Designing a minibinder against the PTS lactose/cellobiose IIB subunit

The target is the lactose/cellobiose-specific IIB subunit of a PTS system from Bacillota.

Target sequence: MSKKIKVLVACGSGIVTSTIVQEEIKRIAIENNIDIDIKKSTISEVESKQNEFDVIFTTSNYRNKLETPHLSVFGLVSGINKDKNIEDIIKILKQLSN

Starting binder: SNLMRNRILRILRRIIRIIRKIIQRLNKRVDKLDEDSEEAERIQDIIADLERIFESLVEIYLRLKAQQ

Predicted structure:
Amino acid sequence: MSKKIKVLVACGSGIVTSTIVQEEIKRIAIENNIDIDIKKSTISEVESKQNEFDVIFTTSNYRNKLETPHLSVFGLVSGINKDKNIEDIIKILKQLSN
Amino acid sequence: SNLMRNRILRILRRIIRIIRKIIQRLNKRVDKLDEDSEEAERIQDIIADLERIFESLVEIYLRLKAQQ
Repeated sequence: MSKKIKVLVACGSGIVTSTIVQEEIKRIAIENNIDIDIKKSTISEVESKQNEFDVIFTTSNYRNKLETPHLSVFGLVSGINKDKNIEDIIKILKQLSN
Repeated sequence: SNLMRNRILRILRRIIRIIRKIIQRLNKRVDKLDEDSEEAERIQDIIADLERIFESLVEIYLRLKAQQ
């Protein structure tokens, strides 16, 4: 029985862009047989909410330190290095699911 | 009007593309620098700001496009 990973998607203020990113991450998880529970927040809420989640994906580079593992998914927003971004997402989700 | 909206959408798309190119050039510059250097840190802060601007512009574009 695989562990269900609690995922936070943290975005600036974009509702449409964060929804697109959330759906992409769901698709990536399904394709890799990784069970996730995904929620959204703003960047400003991430420090206060981080302990509720196993991993945080930010839609732009987050340069402050967090205790919870975090990774930029700006490649999903922009297409810049998107394939590498997807590989990194898969890697961190697989690490956490074990 | 549809003509004005389509013109605004084209302008936004062009601005988004320009910012994307700037981010790509800055990423390449950072890749050539010592990651601990003050210059790399300063450029990474600029990149982060540009990424937030990029996300905001894409959001505006998508909302305006959805209004038909």

All structures and binding effects here are model predictions, and experiments might show otherwise.

1. The starting binder is the first incumbent, the design to beat. What does Q24V, in its first helix, do? Result: It is predicted to diminish binding, so Q24 stays. Glutamine and valine both rest against target I80, and the contacts leave the loss unexplained. A short, branched side chain may suit this helical site less well.

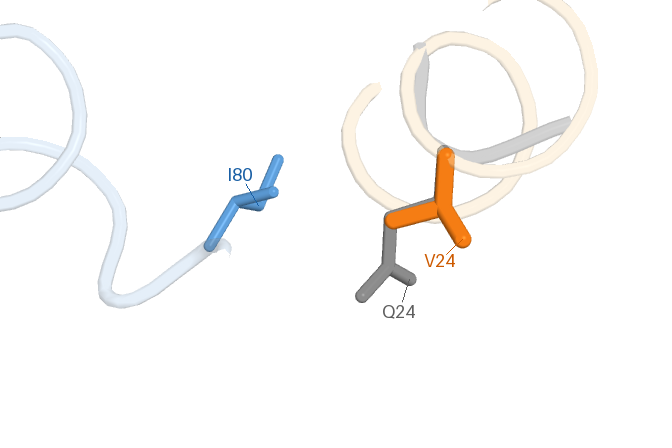
Q24V beside target I80, with the old side chain gray, the new one orange and the target's residues blue. Each close-up shows one of several predicted models, with close polar atoms joined by dashes; some don't hold up in repeat predictions, and the text doesn't count them.

2. How does Q24R fare together with E59D, in the second helix? Result: The pair ranks better and gives the new incumbent. R24 keeps the contact with target I80. The shorter D59 gives up a hydrogen bond to target T17 and packs against that residue instead of I15, but keeps the bonds to the backbone of I15, V16 and T17. Binder S56 gains a hydrogen bond to target S13, and binder R63 now touches target V16. Neither change can be credited alone.

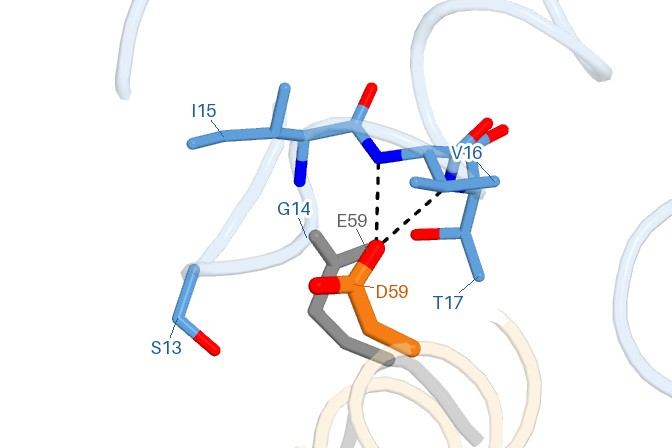
E59D with target S13, G14, I15, V16 and T17.

3. What happens with Q44R and D59K? Result: This design ranks far worse, with no reliable bound arrangement, and is dropped. Either change could be responsible. Q44 hydrogen-bonded to target R63, which an arginine might repel. D59 met the backbone at the start of a target helix, where exposed amide groups suit a carboxylate much more than a lysine.

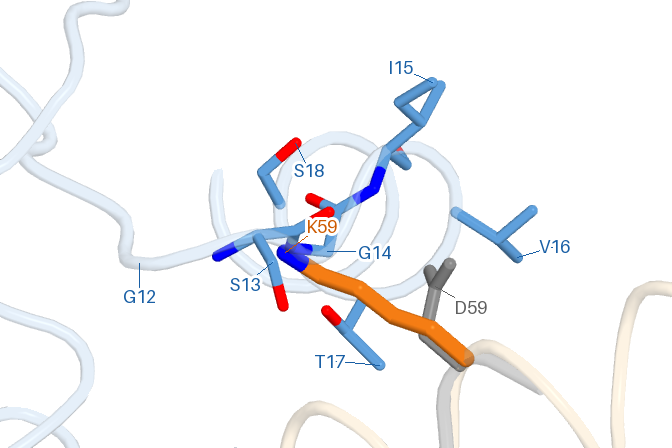
D59K laid onto the incumbent's pose, with target residues G12 through S18.

4. What about Q44E with E51H? Result: The combination is expected to hurt and is set aside. Despite its complementary charge, E44 only grazes target N61 and R63, losing glutamine's hydrogen bond. H51 keeps glutamate's contacts with target S60 and F74 and its bond to the N61 backbone, and also packs against N61. The two effects cannot be separated.

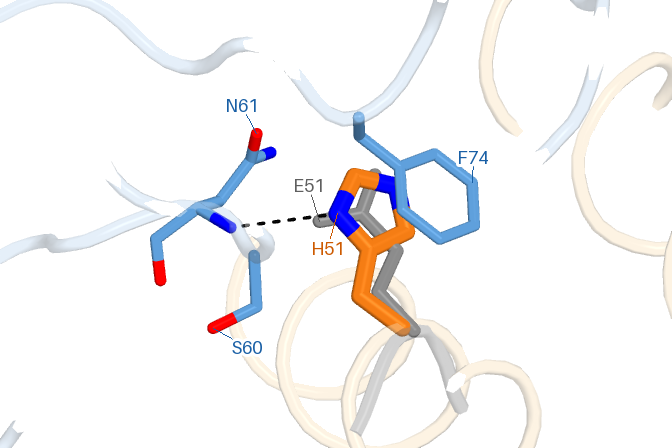
E51H with target S60, N61 and F74.

5. How does Q44N compare? Result: The ranking is about the same, and Q44 remains. The shorter asparagine hardly reaches target R63, which suggests that glutamine's hydrogen bond and packing there contribute little.

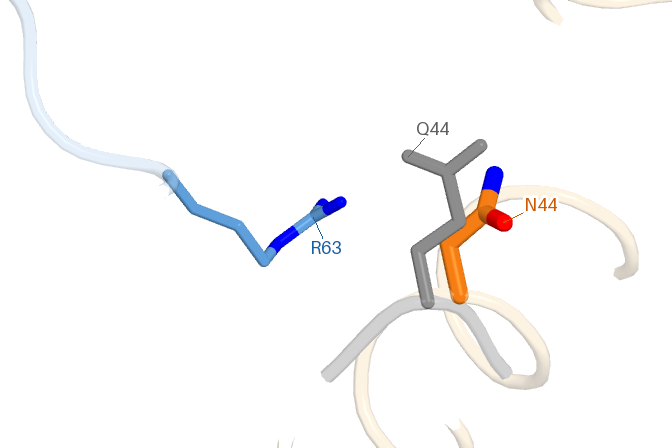
Q44N beside target R63.

6. What follows from F54I? Result: It is predicted to diminish binding sharply and is discarded. Binder F54 lies against target F74, V77 and S78, whereas the isoleucine design cannot be placed with confidence. Being hydrophobic seems insufficient here, and the ring's size and flat shape probably matter.

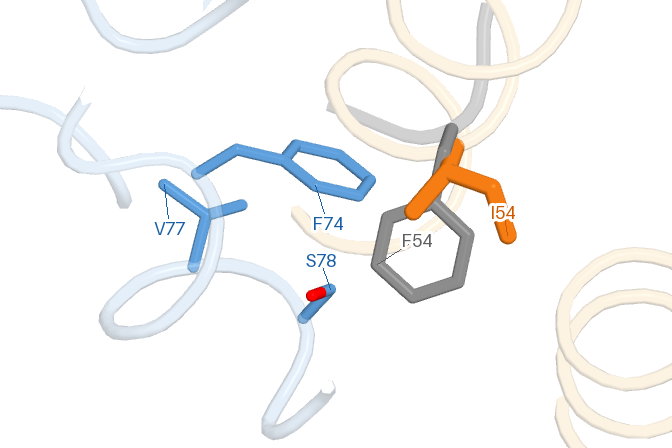
F54I with target F74, V77 and S78.

7. How do the binder changes E51N and R63L perform? Result: They rank far worse, leaving the binding pose uncertain and the incumbent in place. E51 had touched target S60 and F74 and bonded to the N61 backbone, while binder R63 lay against target V16. Asparagine may be too short for the first role, but leucine's share of the loss is unknown.

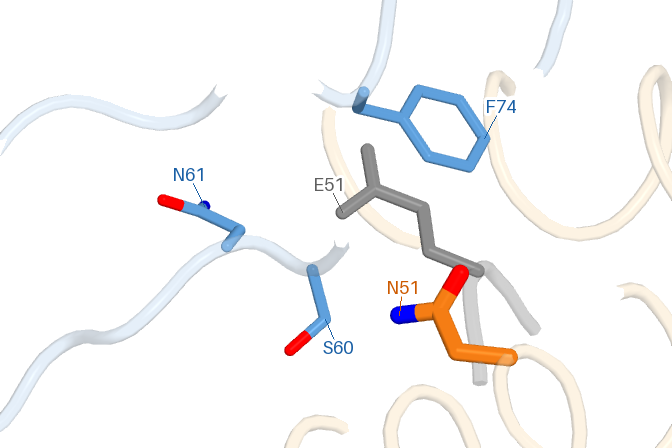
E51N with target S60, N61 and F74.

8. What is the effect of S56G? Result: Predicted binding is essentially unchanged, and serine stays. Glycine gives up the hydrogen bond to target S13, and binder Q44 stops packing against target R63. Both contacts appear dispensable.

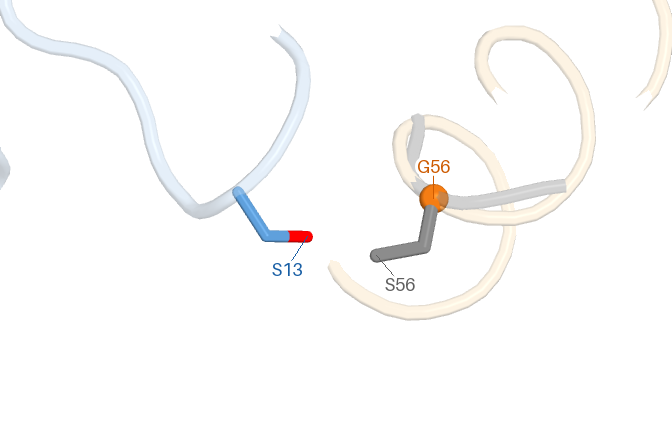
S56G beside target S13.

9. What do R24I and F54H do together? Result: They are expected to hurt, and neither is kept. I24 still touches target I80, H54 still meets target F74, V77 and S78, and binder E55 gains a bond to the target's G14 backbone. These contacts do not explain the decline. Histidine's smaller, more polar ring may fit less well, or isoleucine may share valine's drawback at position 24.

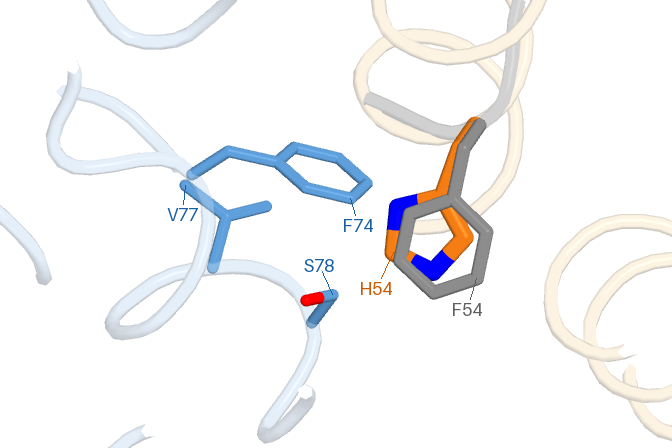
F54H with target F74, V77 and S78.

10. How does the charge reversal R20E, in the first helix, fare? Result: It ranks far worse, so R20 is retained. Glutamate still touches target I80 but loses arginine's hydrogen bond to the S78 backbone, and binder F54 loses contact with target V77. Arginine probably donates to a backbone carbonyl, which a carboxylate cannot do, and may thereby steady the neighboring packing.

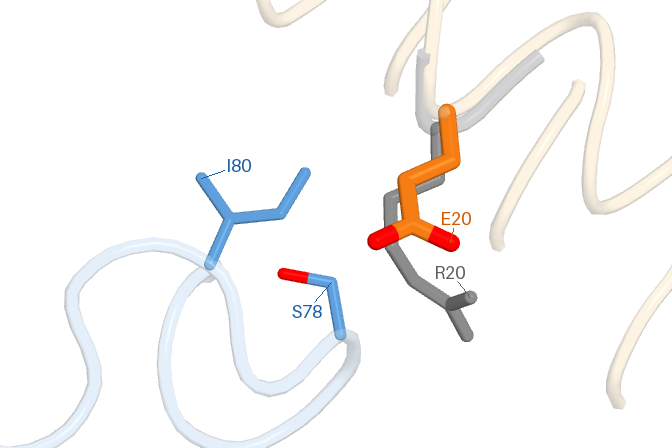
R20E with target S78 and I80.

11. What does E41N, in the second helix, do? Result: It is predicted to boost binding and joins the incumbent. E41 only brushed target R63, whereas N41 hydrogen-bonds to it. A well-placed neutral acceptor apparently offers more than an opposite charge that makes little contact.

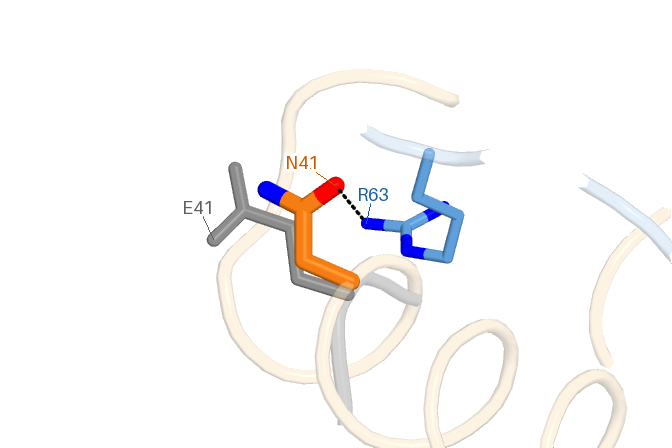
E41N beside target R63.

12. What happens with R63Q on the binder? Result: The design ranks about level, and arginine stays. Glutamine largely loses the contact with target V16, so this packing near the binder's C-terminus looks minor.

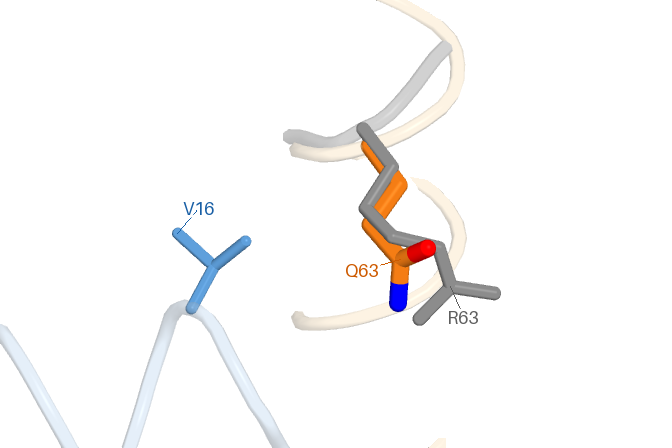
The binder's R63Q beside target V16.

13. How does D45Q compare? Result: A drop in binding is predicted, and D45 is kept. Its salt bridge and packing with target R63 give way to a hydrogen bond from the neutral glutamine. Binder Q44 also stops packing against that arginine, and binder D59 against target T17. The lost charge pair is the likeliest cause.

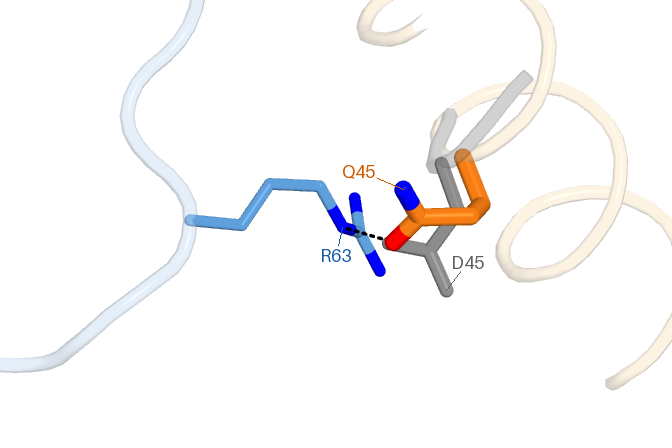
D45Q beside target R63.

14. What is the effect of Q44F? Result: It is expected neither to help nor to hurt appreciably, and is not adopted. Phenylalanine lies against target R63 without glutamine's hydrogen bond. As with asparagine, that bond seems optional.

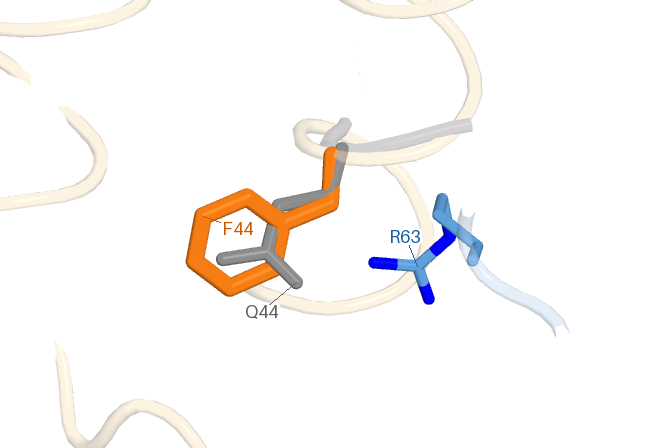
Q44F beside target R63.

15. What does A48V, in the second helix, do? Result: It ranks better and is carried forward. Alanine scarcely reached target S60, N61 and R63, while valine packs against N61 and R63. Binder D45 stops packing on target R63 but keeps its salt bridge, and binder E55 loses a bond to target T17. Filling spare room plausibly outweighs these losses.

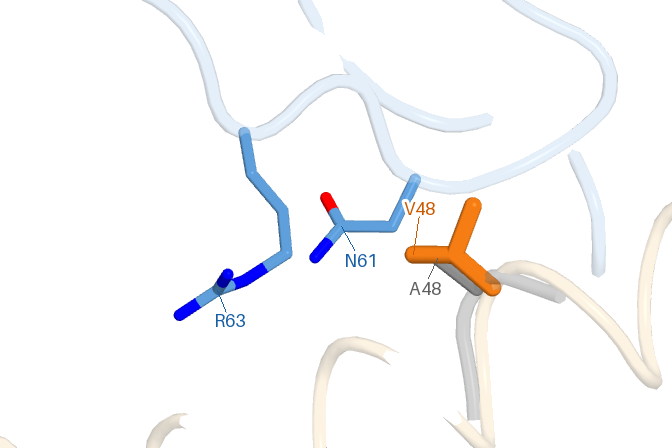
A48V with target N61 and R63.

16. How does N6R, early in the first helix, fare? Result: Its ranking is much the same, and N6 stays. Neither side chain makes lasting contact with the target, which fits the lack of effect.

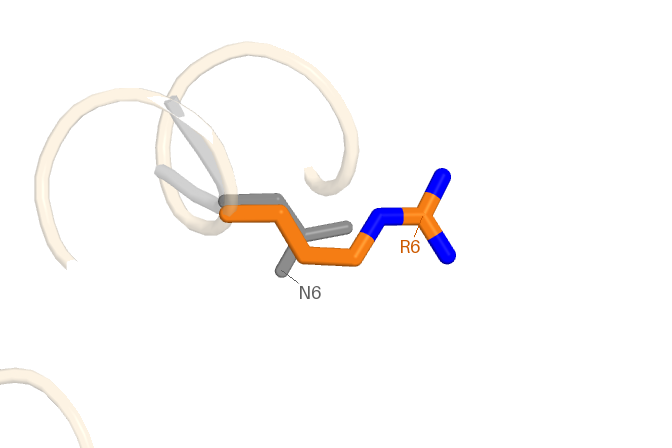
N6R, with no target residue close enough to be drawn.

The best overall is design 15, which carries Q24R, E41N, A48V and E59D. It ranks far better than the starting binder, and its interface is predicted with confidence.

Final binder: SNLMRNRILRILRRIIRIIRKIIRRLNKRVDKLDEDSEEANRIQDIIVDLERIFESLVDIYLRLKAQQ

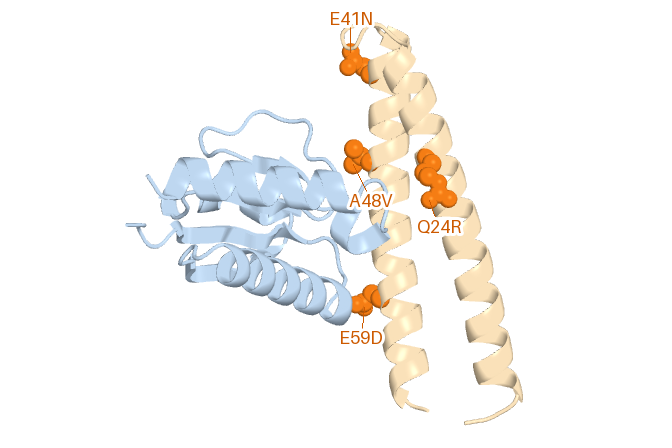
The final complex, with the target pale blue, the binder pale orange and the side chains that differ from the start as orange spheres.

What does this target want from a binder? Around target F74, V77, S78 and I80, the predictions favor phenylalanine at binder position 54 and arginine at 20, with I23 and R24 packing alongside. They argue against isoleucine at 54, glutamate at 20 and valine at 24.

Near target R63, they favor an acid at binder position 45 for the salt bridge, asparagine at 41 for a hydrogen bond, and valine at 48 for packing. Neutralizing position 45 is best avoided, while 44 tolerates asparagine or phenylalanine.

The favored design also sets D59 against the backbone of target I15, V16 and T17, and E51 against target S60, N61 and F74. Lysine at 59 and asparagine or histidine at 51 appear only in lower-ranking pairs, so the case against them is less certain. Binder positions 6, 56 and 63 each accept the single change tried with little predicted effect.